# Tuning a nanobody against a Microbacterium EAL domain

The target is an EAL domain-containing protein from Microbacterium, and the sequence used here may be a single domain of it. The nanobody's site spans a short loop and the neighboring strands and helices, a surface that mixes charged side chains, nonpolar patches and exposed backbone.

Target sequence: MLPADELAADLREAVRHGDLFAVFQPLIDLATGRIVAVEGLCRWKRDHGGLVTPDTFIPLAEKLGLIHEVGRFMLDECLAAVDHWRSAGTPLDVSVNVSPTQLAAESFSTYVREELSRRELTASALTIEITESLPMPDIAAIVPRLNRLLALGIGVSLDDYGTGHASVDRLESIPVSELKLDRSLIQGDSRQVMRELIVAVERARERGLRIVAEGIETQAHLTLARDLRCD

Starting nanobody: EVQLVESGGGLVQAGGSLRLSCAASGRTDSIHSMGWFRQAPGKERTFVARIKWFSGRTYYADSVKGRFTISRDNAKNTVYLQMNSLKPEDTAIYYCAARAYHDDNSLKDYWGQGTQVTVSS

Predicted starting complex, target first:
């Protein structure tokens, strides 16, 4: 394992030289079986050490003040890919993970609006994902930003629901258009987990949110997602 | 698998220009980015320039900013490096590199054989 100082220097170099890359994970409509969207995921492959997980390098990018450049790179790559697929006859929507630091910058929403317009993409082609792990005070600071994105027609998704920080109360306090159920809720088999799922789905339905299930790996997981009426 | 073929190297006087080309073949629909690295005699290989395939964003080492320009022709799966105002310290073997998706969702790095650029004073 590399020392933190050496990893920080490597990350600065990687951002400066464009070493980060995007991979895309498909989102499947359960009713039709078709791929309807993709999630853009940031990856970093180091010259000498293999892949570094986002869980490691994203917090480091925030600490180093690099998160805006990383975020803009990801937005550019995701929108360019969507535009490319549309031109090739494969229209897909895209989701991009965005940090609170990026959302706090006024330039973020302006840049998003300009890029969507320049590419002639509808705002609904883009969904911004935020993690449920945000502390409650940070949520209050970003609510006006999220409302602005929703007003533009851009999707807002609450990611990683069920990892310990999210609650039904938090779901109700955040302006979103989509809820992503974490794999721990989908793959859990206790009656407590099932009750939590049912409550979360009911609250999301009351708000008209799109519901996405992560971590479907077995027939049992798929059956559960269908029983919950996930989209 | 991606194969890379460089061309355009040679001998040039200081202040002159060269244009390098790198054509990709094979599974080119999986290419994420392409770029150039160089290796001077007795030194390690260093980054020169990179271009992202979808977005077209370009990146340059500080030592070449303003003098070198990377560009791409996605239809021909070819990347170019326009080198202007060449200096003797630009003398090196220039390697084309590609980063492409593999079947197991991993990214693989591919390298060309290199082309010599020599800048005389």
């Amino acid at each position: 394992m590399l020392p933190a100082d050496e990893l920080a220097a490597d990350l600065r170099e990687a951002v400066r030289h464009g070493d980060l890359f995007a991979v895309f994970q498909p989102l499947i409509d359960l009713a039709t079986g078709r791929i309807v969207a993709v999630e853009g995921l940031c990856r970093w492959k180091r010259d000498h050490g293999g892949l570094v997980t986002p869980d490691t390098f994203i917090p480091l990018a925030e600490k180093l003040g690099l998160i805006h450049e990383v975020g803009r790179f990801m937005l550019d790559e995701c929108l360019a890919a969507v535009d490319h697929w549309r031109s090739a006859g494969t229209p897909l929507d895209v989701s991009v993970n965005v940090s609170p630091t990026q959302l706090a910058a006024e330039s973020f929403s302006t840049y998003v609006r300009e890029e969507l317009s320049r590419r002639e993409l509808t705002a609904s082609a883009l969904t911004i994902e935020i993690t449920e792990s945000l502390p409650m005070p940070d949520i209050a600071a970003i609510v006006p930003r999220l409302n602005r994105l929703l007003a533009l027609g851009i999707g807002v998704s609450l990611d990683d629901y069920g990892t310990g920080h999210a609650s039904v109360d938090r779901l109700e306090s955040i302006p979103v258009s989509e809820l992503k159920l974490d794999r721990s809720l989908i793959q859990g088999d206790s009656r407590q987990v099932m009750r939590e799922l049912i409550v979360a789905v009911e609250r999301a339905r009351e708000r008209g949110l799109r519901i996405v299930a992560e971590g479907i790996e077995t027939q049992a997981h798929l059956t559960l997602a269908r029983d919950l009426r996930c989209d | 698998e991606v194969q890379l073929v460089e061309s355009g190297g040679g001998l040039v006087q200081a202040g002159g220009s060269l244009r390098l080309s790198c054509a990709a073949s094979g599974r080119t629909d999986s290419i994420h980015s392409m770029g150039w690295f160089r290796q001077a005699p007795g030194k390690e290989r260093t980054f020169v320039a990179r271009i992202k395939w979808f977005s077209g964003r370009t990146y340059y080492a500080d030592s070449v900013k303003g003098r070198f320009t990377i560009s791409r022709d996605n239809a021909k799966n070819t990347v170019y490096l326009q080198m202007n105002s060449l200096k003797p310290e630009d003398t090196a073997i220039y390697y084309c590199a590609a980063r492409a998706y593999h079947d197991d969702n991993s990214l693989k790095d591919y390298w060309g054989q290199g082309t010599q650029v020599t800048v005389s004073s």

All structures and binding outcomes here are computed predictions, not laboratory measurements. Residues are numbered sequentially along each chain, not by an antibody scheme. Every replacement is in the nanobody, and each variant is compared with the parent, the best design so far.

## 1. S55P

Q: S55 in CDR2 rests against target D76 and hydrogen-bonds to target E77 through both its side chain and its backbone. What does proline do here?

A: Predicted affinity decreases sharply, and the parent stays. The variant has no reliable pose. Proline lacks both a hydroxyl and a backbone NH, so it probably cannot reproduce serine's bonds to the acid.

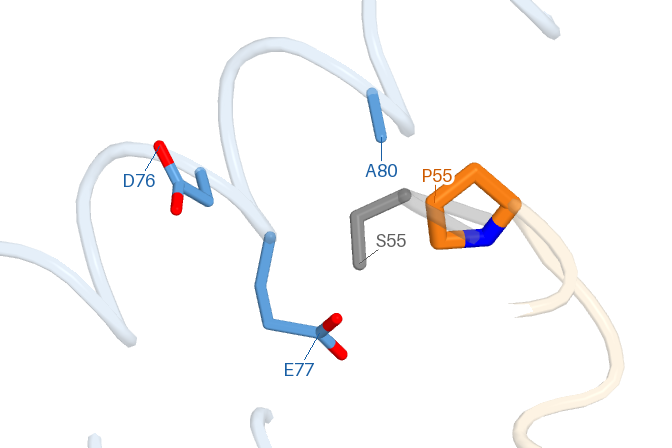
S55P beside target D76, E77 and A80, with the old side chain in gray, the new one in orange and target residues in blue. Each close-up shows one of several predicted models, with close polar atoms joined by dashes; some don't hold up in repeat predictions, and the text doesn't count them.

## 2. Y59R

Q: Y59 in CDR2 lies against target H17 and G18. How does arginine compare?

A: It underperforms badly in silico and is dropped. No dependable pose emerges, but a flexible, charged chain is plausibly a poor substitute for a flat ring against histidine and glycine.

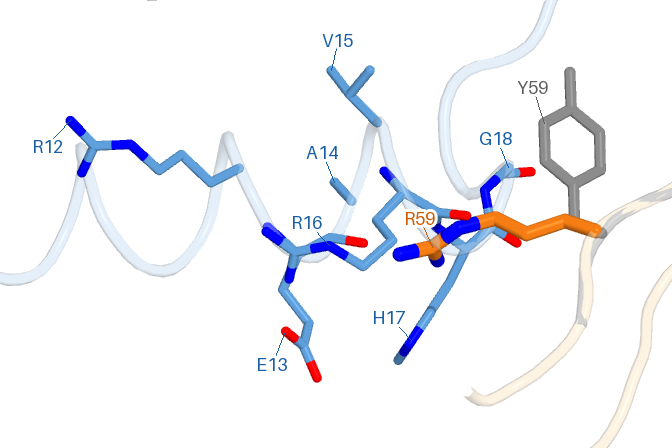
Y59R laid onto the parent's pose, near target R16, H17 and G18.

## 3. Y59W

Q: What if tryptophan takes Y59's place against target H17 and G18?

A: Computed binding goes down, so tyrosine remains. The pose is again uncertain. Being aromatic seems insufficient here, and the ring's size or polar groups may matter too.

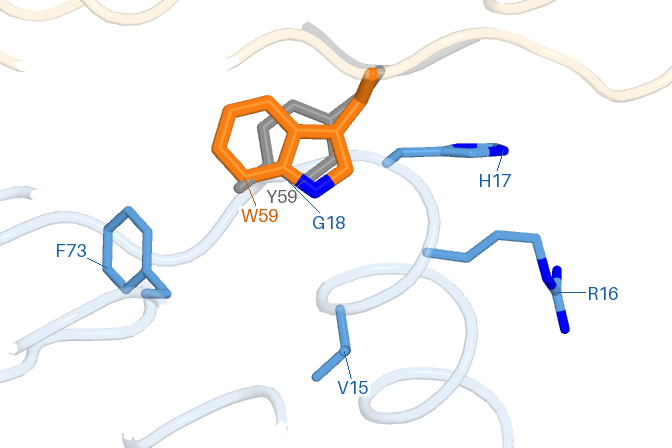
Y59W with target H17, G18 and F73.

## 4. R99G and S106D

Q: In CDR3, R99 hydrogen-bonds to the backbone of target D19, while S106 has no lasting contact. What happens with glycine and aspartate, respectively?

A: The pair comes out ahead in the prediction and enters the parent. Neither new residue holds onto the target. Elsewhere, nanobody L107 gains contact with target L51, and nanobody H32 loses its bond to the backbone of target A22. These contacts do not clearly explain the gain, and neither replacement can be credited alone.

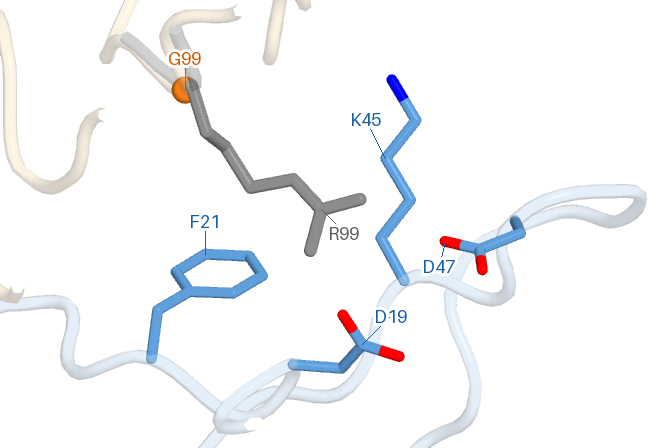
R99G near target D19, F21, K45 and D47.

## 5. F54L

Q: F54 in CDR2 sits on a target helix at A80, A81 and H84. How does leucine fare?

A: Predicted affinity increases, and F54L is carried forward. Leucine touches target A81 and H84 but not A80, and nanobody R50 stops packing against target D19. The smaller hydrophobic side chain may fit the helix more comfortably, though no new contact accounts for the result.

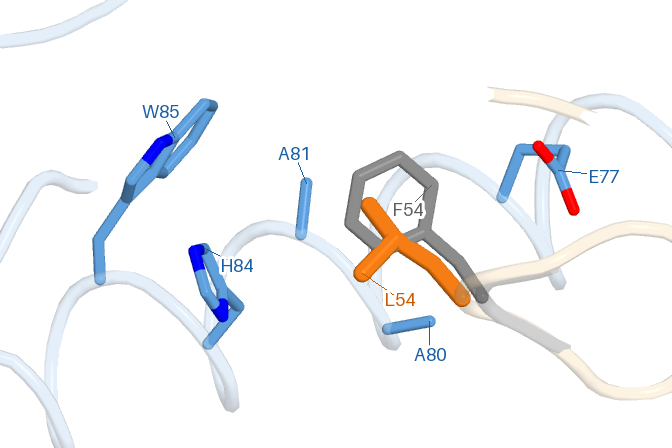
F54L beside target A80, A81 and H84.

## 6. Y101W and D104R

Q: In CDR3, Y101 bonds to the backbone of target A22 and leans on target V23, while D104 only grazes target T223. What do tryptophan and arginine change?

A: Computed binding is essentially unchanged, and the parent stays. W101 keeps both contacts, R104 finds no stable partner, and nanobody R50 again packs against target D19. Tryptophan's ring NH can probably stand in for tyrosine's hydroxyl as a hydrogen-bond donor.

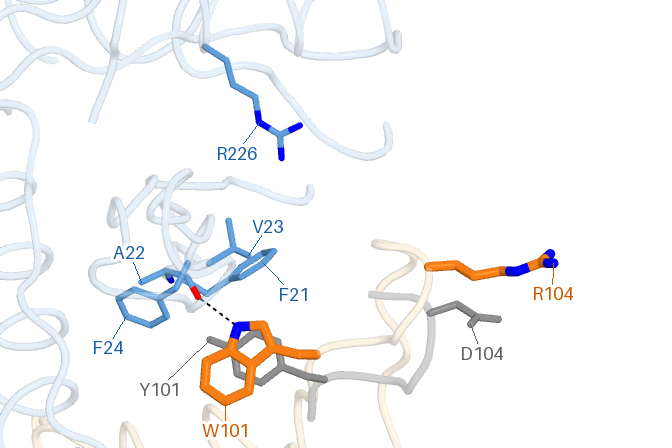
Y101W and D104R with target F21, A22, V23 and R226.

## 7. L107V

Q: L107 in CDR3 now presses against target F21 and K45. What follows from shortening it to valine?

A: The variant outperforms the parent in silico and takes its place. V107 keeps both contacts and makes a backbone hydrogen bond to target K45, as leucine does in the starting design. Nanobody D106 also gains a salt bridge to that lysine. The shorter side chain may let the loop settle closer.

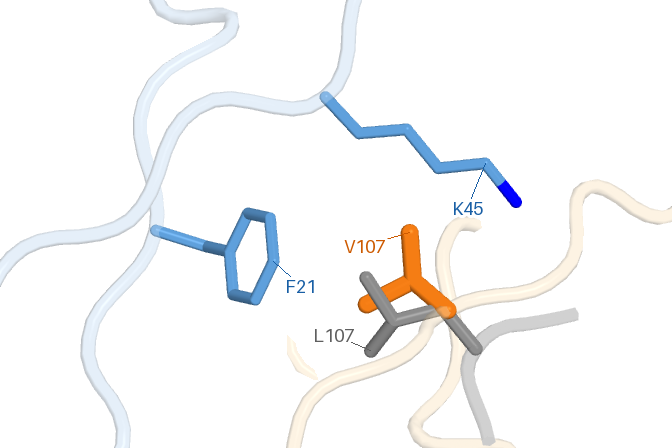
L107V with target F21 and K45.

## 8. Y59P and N105H

Q: Y59 covers target H17 and G18, and N105 in CDR3 just brushes target L51. What is the effect of proline and histidine?

A: The combination is computed to be unfavorable and is set aside. P59 touches only target H17, and H105 remains peripheral. Nanobody K52 loses its packing against target G18, and nanobody D109 approaches the like-charged target D47, although nanobody R50 regains packing with target D19. Uncovering the target's glycine is a plausible cost, but the replacements are not separated.

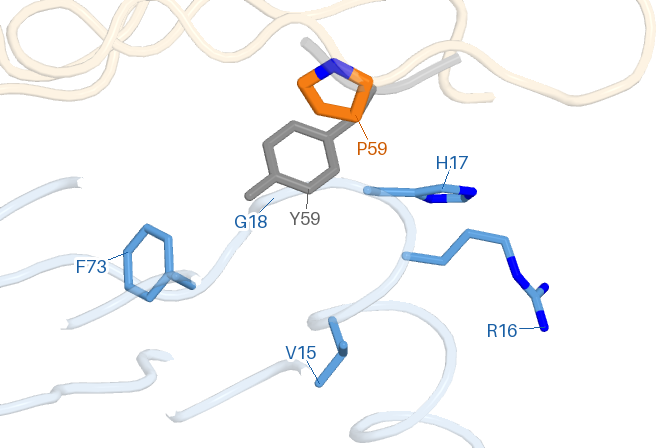
Y59P near target H17, G18 and F73.

## 9. H32I and D104W

Q: H32 in CDR1 contacts target F21, while D104 has no consistent partner. How do isoleucine and tryptophan perform?

A: Computed binding goes up, and both join the parent. I32 keeps the contact with target F21, and W104 reaches target V23 and L222. Burying these nonpolar side chains probably helps, though either replacement could be responsible.

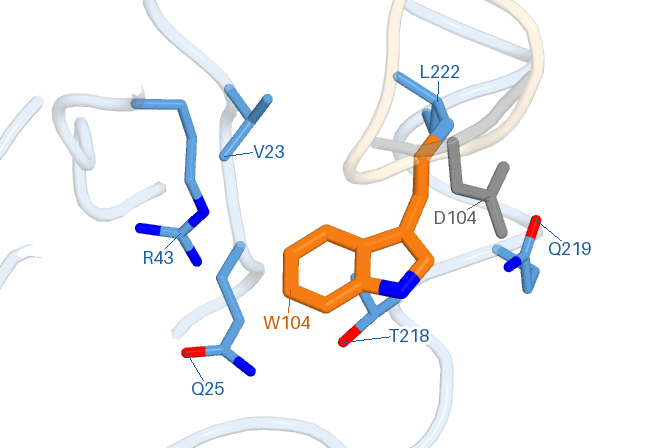
D104W among target V23, Q25, R43 and L222.

## 10. I32L and S55R

Q: I32 touches target F21, and S55 nestles against target D76 and E77, hydrogen-bonding to the latter. What about leucine and arginine?

A: This variant comes out far behind in the prediction and is discarded. It has no trustworthy pose. Arginine might seem suited to two acids, but this result and S55P together suggest that the spot needs a small hydrogen-bonding residue. I32L may also contribute.

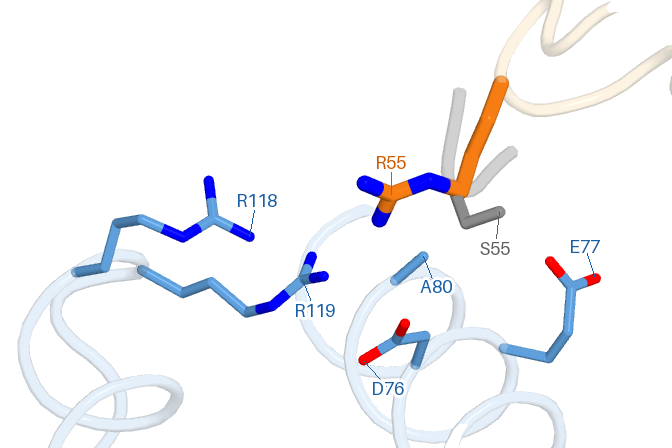
S55R near target D76, E77, R118 and R119.

## 11. Y59R and D106T

Q: Y59 lies on target H17 and G18, while D106 touches target L51 and K45 and forms a salt bridge with the lysine. What do arginine and threonine do?

A: Predicted affinity decreases steeply, leaving the parent in place. R59 shifts to target R16 and H17, and T106 only skims target F21 and K45. Y59R is already unfavorable alone in an earlier parent, and losing the salt bridge may add to the cost.

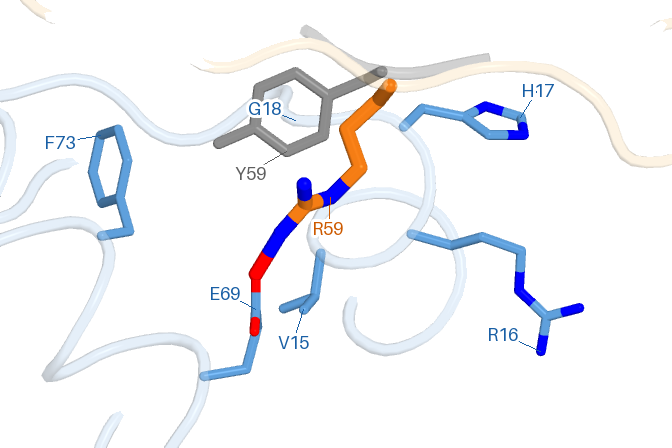
Y59R with target R16, H17, G18 and F73.

## 12. N105D

Q: N105 now rests against target R43 and hydrogen-bonds to it. How does a negative charge affect things?

A: Predicted affinity holds about level, and asparagine stays. D105 makes only glancing contact with target F21, V23, R43 and L51. No salt bridge forms, though a loose attraction to the arginine might offset the lost bond.

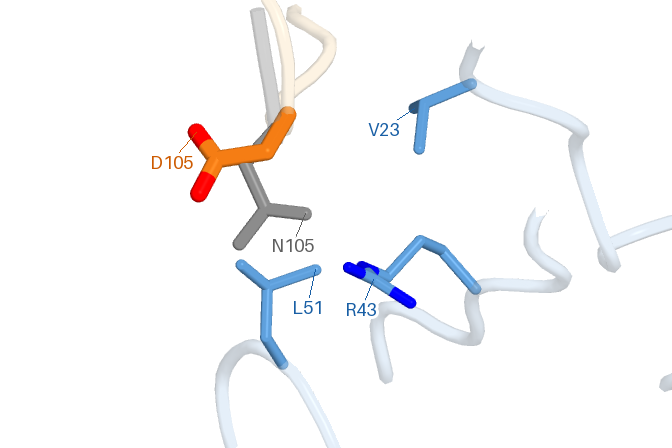
N105D beside target V23, R43 and L51.

## 13. D29E

Q: D29 in CDR1 lightly brushes target R226 and R229. What does a longer acid do?

A: The variant roughly ties in silico and is not kept. E29 makes no persistent contact, which suggests that this position contributes little.

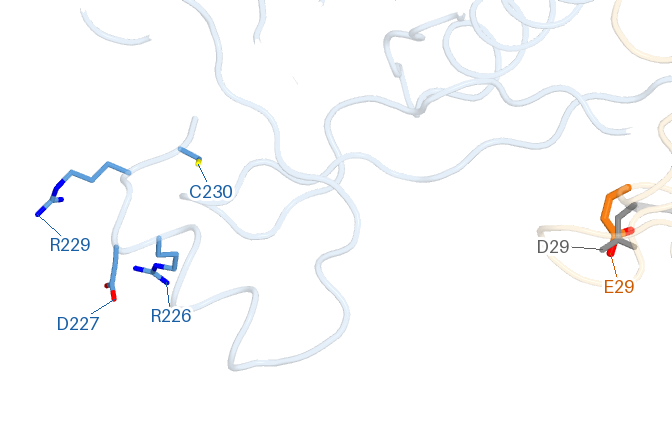
D29E near target R226, D227 and R229.

## 14. Y59F and Y101F

Q: Y59 contacts target H17 and G18, and Y101 bonds to the backbone of target A22. What happens when both lose their hydroxyls?

A: The variant underperforms in silico, so both tyrosines remain. F59 keeps its packing, while F101 trades the hydrogen bond for contact with target F21 and V23. Nanobody R57 also stops packing against target D76. The lost bond is a likely cause, consistent with W101 keeping it in a neutral variant, but Y59F cannot be excluded.

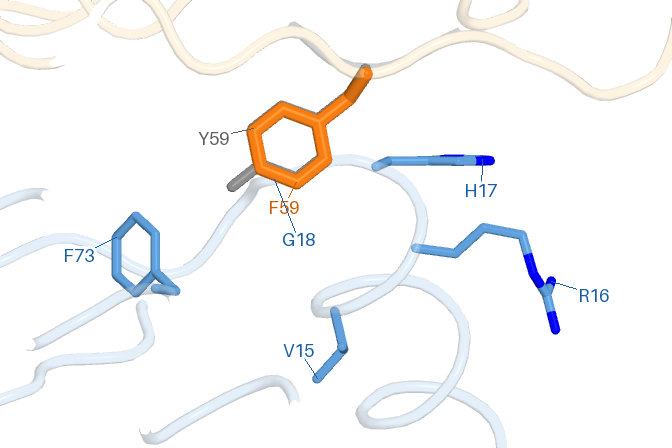
Y59F with target H17, G18 and F73.

## The final design

Variant 9 is the best overall, carrying H32I, F54L, R99G, D104W, S106D and L107V. It comes out far ahead of the start in the prediction, and its interface is modelled with confidence.

Final nanobody: EVQLVESGGGLVQAGGSLRLSCAASGRTDSIISMGWFRQAPGKERTFVARIKWLSGRTYYADSVKGRFTISRDNAKNTVYLQMNSLKPEDTAIYYCAAGAYHDWNDVKDYWGQGTQVTVSS

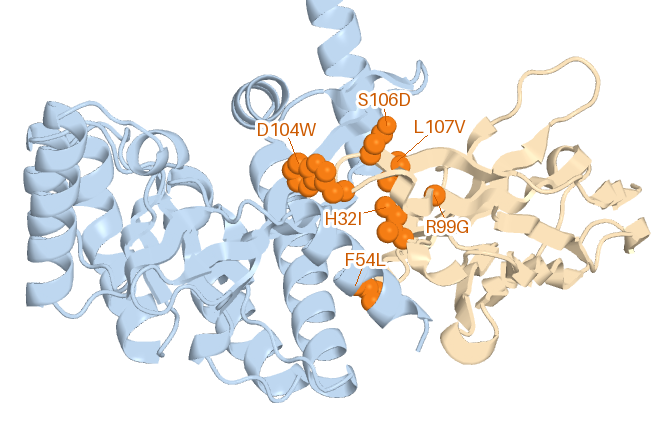
The final complex, with the target in pale blue, the nanobody in pale orange and side chains that differ from the start as orange spheres.

## What this target wants from a binder

In CDR2, the predictions favor tyrosine at 59 over target H17 and G18, serine at 55 bonding to target E77, and leucine rather than phenylalanine at 54. Nanobody R50 and K52 bond to the target's backbone, while R50 and R57 pair with target D19 and D76, although these basic residues are never varied.

In CDR3, they favor an aromatic hydrogen-bond donor at 101 for target A22, and an acid at 106 with a compact valine at 107 around target K45. Tryptophan at 104, against target V23 and L222, is favored jointly with CDR1 isoleucine at 32, against target F21. The evidence for 32, 101, 104 and 106, as for glycine at 99, comes only from paired replacements.

The predictions argue against replacing nanobody Y59, putting proline or probably arginine at 55, and probably removing the donor at 101. Simply placing an acid near a target arginine, as in N105D, brings no computed gain.